Target sequence: MANAFDKYLSSLELNDPASIDEIENAEKTLEVTLPSSYKEFLRTSNGAEGDIGENFYLMLWKVDELAELNEAYGVDEFAEGLLLIGSDGGDIAFGFDKRTAMMNIIAVPFIGMSLEEVKRAGGDFVDFLKNLYEGAEF

Starting binder sequence: MSKKKKKELKRKIKIYILIMKILRIADRILKEMEKEGDPEASELREIIYELYKIVDKEFKKALKEAKQ

The target was a bacterial SMI1/KNR4 family protein, and the binder a 68-residue miniprotein with two helices. The site combined a helical stretch of the target, carrying L69, A72, Y73 and F78, with a loop running from F110 to S114. Acidic target residues, including E65, E68, E77, D91, E116 and E117, bordered these hydrophobic surfaces.

All structures and binding effects described here were predicted by computation, not measured. Each variant was compared with the baseline, the best design up to that point.

## Variant 1: L23->Y

L23->Y produced a large predicted loss. The leucine, in the binder's first helix, had only grazed target I111, and with tyrosine the complex could not be modelled with confidence. The larger ring may have been hard to accommodate, but no reliable contacts were available to show why.

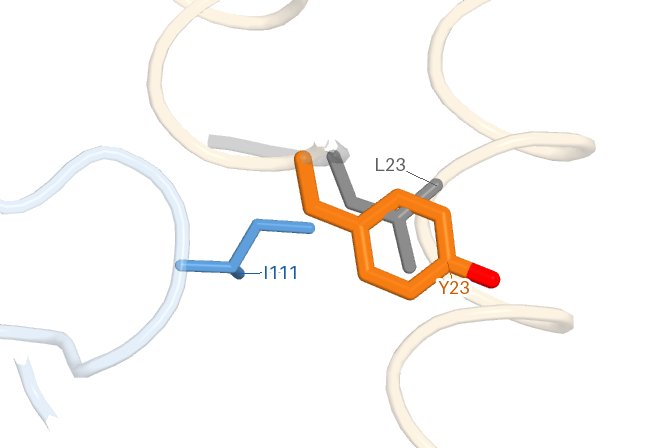
L23->Y near target I111, with the old side chain in gray, the new one in orange and the target in blue. Only one of the repeated predictions is pictured each time, with dashes for its possible hydrogen bonds; a bond that most other predictions lack is treated as absent in the text.

## Variant 2: K60->M

K60->M, in the second helix, improved predicted binding. The lysine had lightly touched target Y73, S87, G90 and F110, whereas methionine brushed W61, L69 and Y73. An uncharged chain probably suited these largely hydrophobic neighbors better, even though binder K53 lost its salt bridge to target D91 in this model. The variant became the baseline.

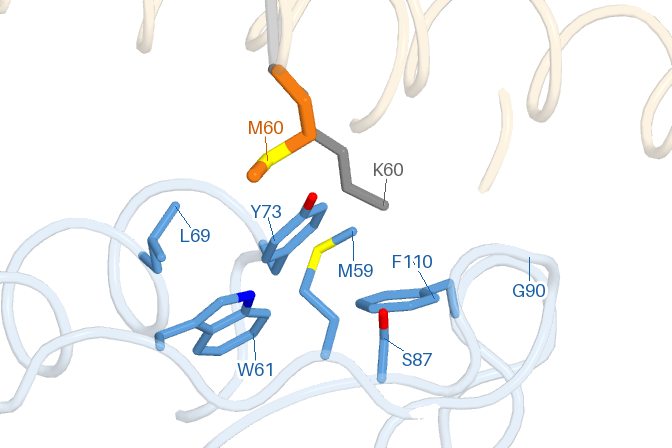
K60->M with target M59, W61, L69, Y73, S87, G90 and F110.

## Variant 3: K67->N

With K67->N, predicted binding was unchanged. A salt bridge to target E65 gave way to a faint contact with E68. Ion pairs at the edge of an interface compete with water, which may explain why this one was dispensable. The baseline kept its lysine.

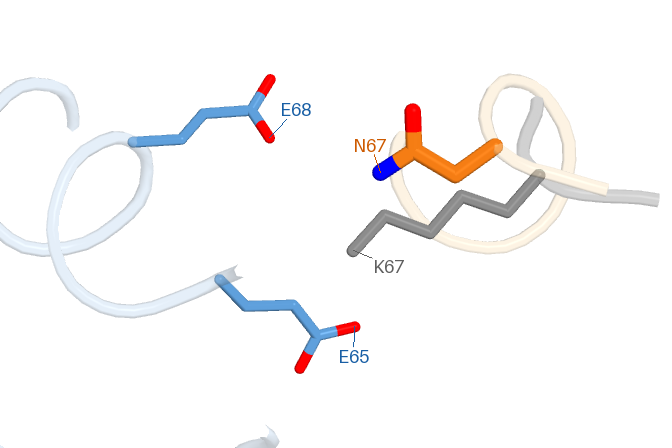
K67->N beside target E65 and E68.

## Variant 4: K35->R

K35->R made no appreciable predicted difference and was not retained. The lysine had just reached target E116, and arginine, with the same charge, found no lasting partner.

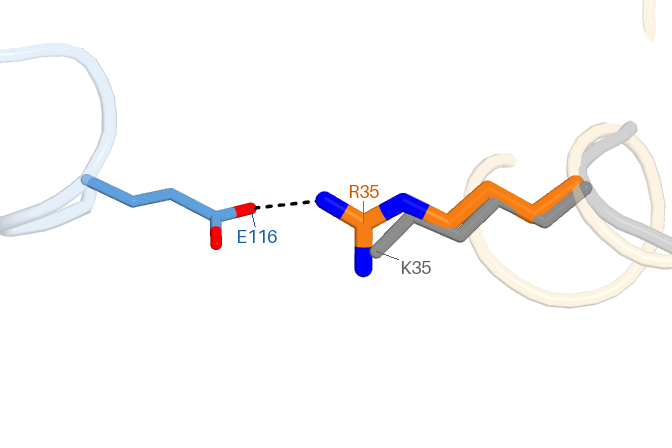
K35->R near target E116.

## Variant 5: L63->F

L63->F gave a predicted gain. Leucine had made only glancing contact with target E68 and L69, while phenylalanine rested against both and against E65. The broader ring appeared to fill space along the target helix, where even glutamates offer nonpolar stems. Binder M60 also settled onto target Y73, and binder K64 formed a salt bridge with target E65. F63 joined M60 in the baseline.

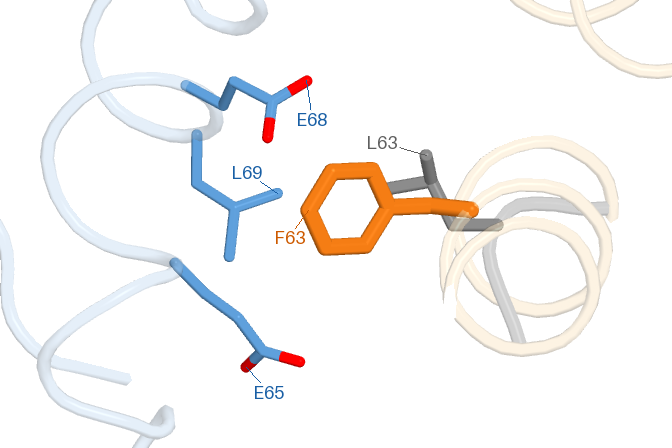
L63->F with target E65, E68 and L69.

## Variant 6: K21->I

K21->I was expected to hurt binding. The lysine, in the first helix, had formed a salt bridge with target E77, and isoleucine held no consistent contact. Losing the ion pair with nothing in return was the likely cost, and K21 stayed.

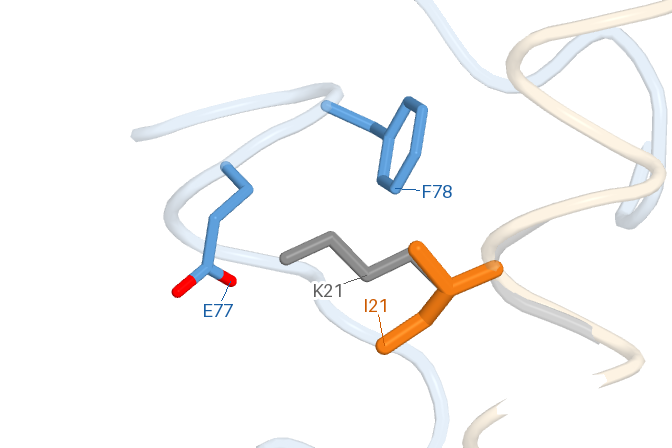
K21->I near target E77 and F78.

## Variant 7: M20->Y

The M20->Y variant was expected to be a weaker binder and was set aside. Both side chains lay against target Y73. Elsewhere, binder L23, R24 and K67 gained contacts with target I111, M113 and the D64 backbone, respectively, but binder R28 lost its hydrogen bond to the target F78 backbone. The rigid ring may have shifted the helix where flexible methionine had fitted comfortably.

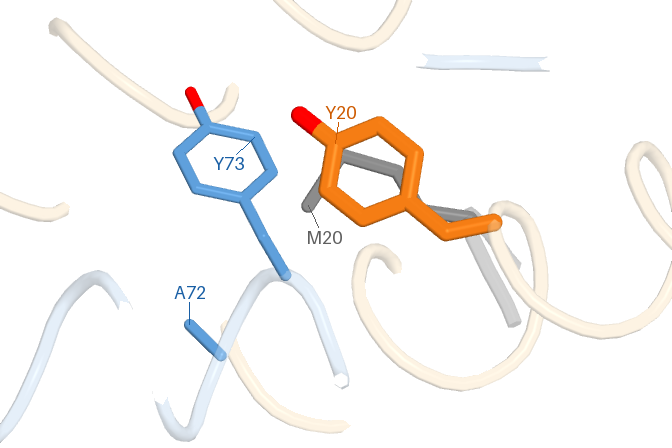
M20->Y with target A72 and Y73.

## Variant 8: D27->Y

D27->Y left predicted binding about the same. Tyrosine kept the aspartate's contact with target I111 and extended to G112, while binder Y49 gained packing and a hydrogen bond with target D91. The contacts did not explain why these additions brought no benefit. D27 was kept.

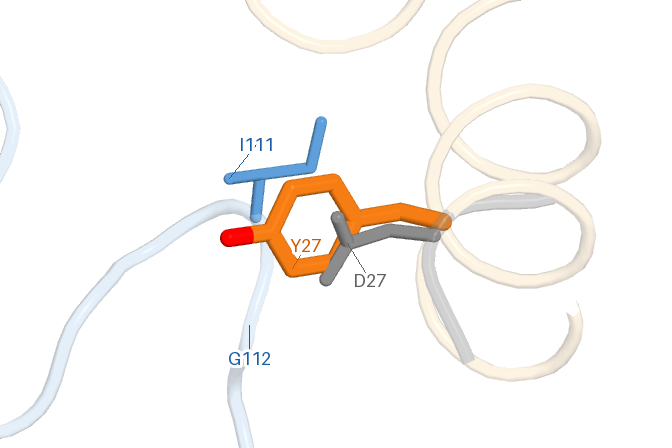
D27->Y beside target I111 and G112.

## Variant 9: R24->N

R24->N was expected to help. Arginine had lain against target Y73, F78 and I111 and hydrogen-bonded to the Y73 backbone. Asparagine left Y73, kept the F78 and I111 contacts, and bonded to the backbone of F110 and G112. Its short amide, both a donor and an acceptor, plausibly matched this loop without placing a charge among hydrophobic groups. Binder K21 also packed against target E77, while binder D27 left target I111. N24 was carried into the baseline.

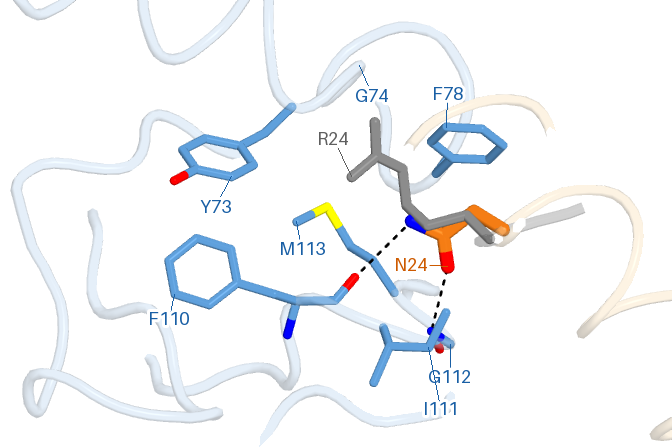
R24->N with target Y73, G74, F78 and the F110 to M113 loop.

## Variant 10: I48->V

I48->V was neutral in the prediction. The smaller side chain loosened the second helix's contact with target I111, perhaps harmlessly because binder N24, Y49 and Y52 also covered that residue. The baseline retained isoleucine.

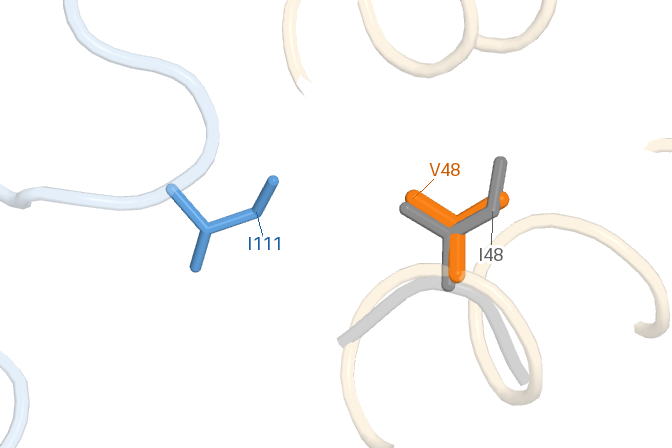
I48->V next to target I111.

## Variant 11: K3->P

Predicted binding held steady with K3->P, which was not adopted. Neither residue engaged the target. Proline disrupts the middle of a helix but is often tolerated this near its start.

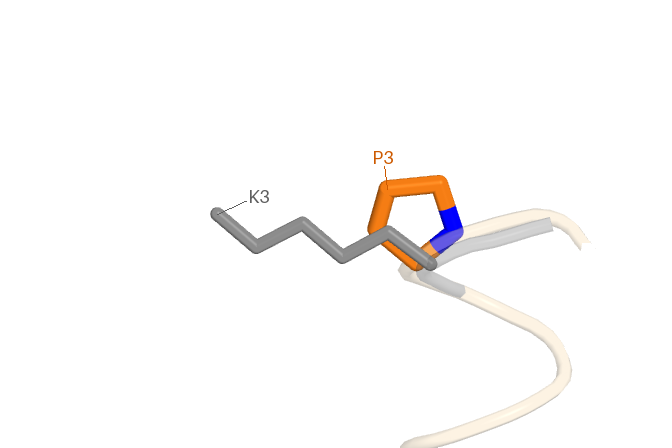
K3->P, with no target residue close enough to show.

## Variant 12: K21->I

K21->I, now made on the baseline containing N24, left predicted binding unchanged. Lysine's salt bridge to target E77 and its packing on E77 and F78 were replaced by light contacts with A72 and F78. These may have offered compensation that was missing in variant 6, so the value of the ion pair seemed to depend on context. K21 again stayed.

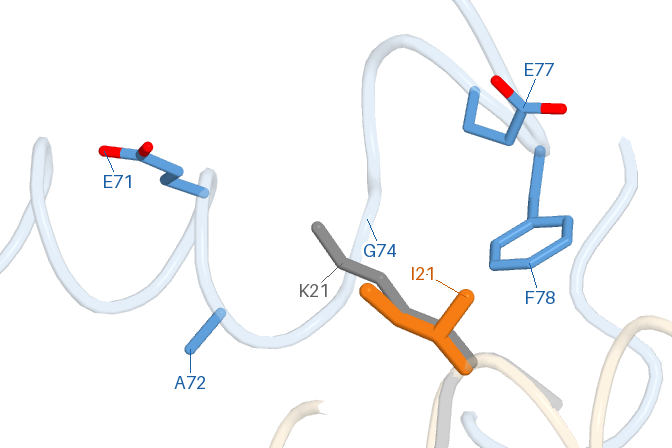
K21->I with target E71, A72, G74, E77 and F78.

## Variant 13: R28->H

R28->H brought neither a predicted gain nor a loss. Histidine preserved the packing on target F78, added G112, and hydrogen-bonded to the backbone of M113 instead of F78. Binder D27 also returned to target I111. One backbone partner apparently served as well as the other, and R28 remained.

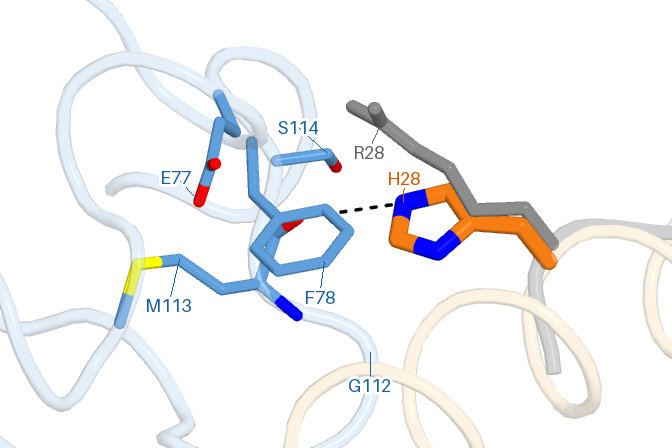
R28->H with target E77, F78, G112, M113 and S114.

## Variant 14: M20->D

M20->D sharply reduced predicted binding and was dropped. Methionine had packed against target Y73, but aspartate only skimmed it and A72. Binder N24 and D27 gained contacts with the target's M113 backbone and G112, respectively. However, N24 left target I111, binder I25 left target F78, and binder R28 lost its bond to the F78 backbone. A short, charged group probably suited this nonpolar spot poorly. Together with the tyrosine result, this suggested a preference for a flexible hydrophobic chain of moderate size.

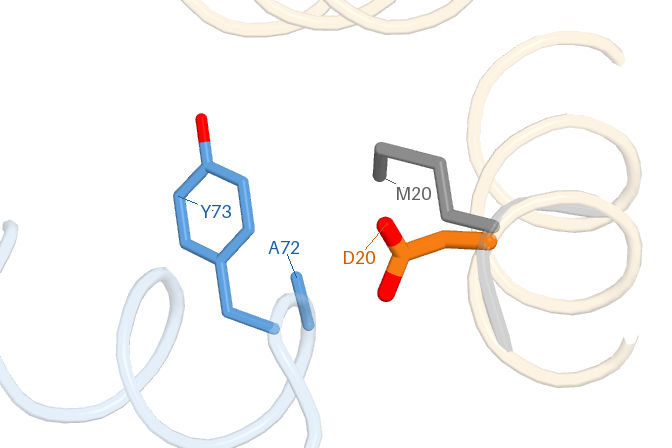
M20->D near target A72 and Y73.

## Variant 15: L18->A

L18->A had no evident effect on predicted binding, consistent with neither side chain holding a target contact. The leucine was kept.

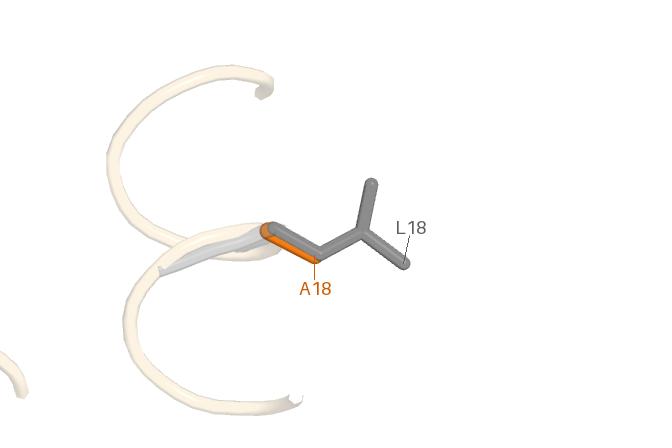
L18->A, with no target residue near enough to draw.

## Variant 16: R11->A

For R11->A, predicted binding was unchanged. Neither residue contacted the target steadily, so removing the charge broke no pairing across the interface. The mutation was not carried forward.

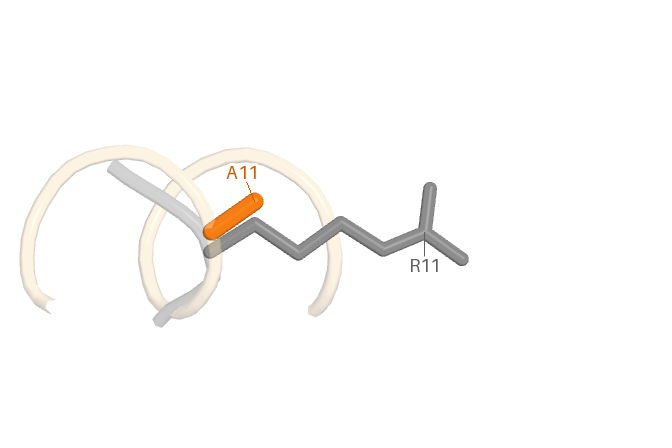
R11->A, with no target residue in view.

## The final design

The best design combined R24->N + K60->M + L63->F. It was expected to be a much stronger binder than the start, and its interface was modelled with confidence.

Final binder sequence: MSKKKKKELKRKIKIYILIMKILNIADRILKEMEKEGDPEASELREIIYELYKIVDKEFMKAFKEAKQ

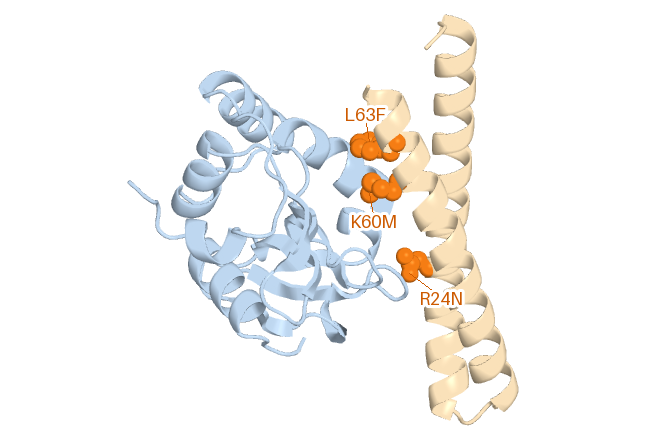
The final complex, with the target in pale blue, the binder in pale orange and the mutated side chains as orange spheres.

## What the predictions favored

The predictions favored hydrophobic cover for the target's helical stretch: flexible methionines at binder positions 20 and 60 against target Y73, and an aromatic ring at 63 against target E65, E68 and L69. Binder I17, D56 and F59 completed this patch, with D56 hydrogen-bonding to Y73, though these three were never varied.

At the target loop, the preference was for a short, neutral amide at binder position 24, bonding to the F110 and G112 backbone. Binder I48, Y49 and Y52 surrounded target I111, while binder I25 and R28 covered target F78. Position 28 accepted either arginine or histidine, each combining packing with a backbone hydrogen bond.

Binder lysines 21, 31, 53, 64 and 67 met the acidic border in the final model, with the K53 bridge to target D91 present again. Of those mutated, K67 had been replaceable, while K21 mattered in one background and was the safer choice. The mutations to avoid, according to the predictions, were above all tyrosine at binder position 23 and aspartate at 20, followed by tyrosine at 20.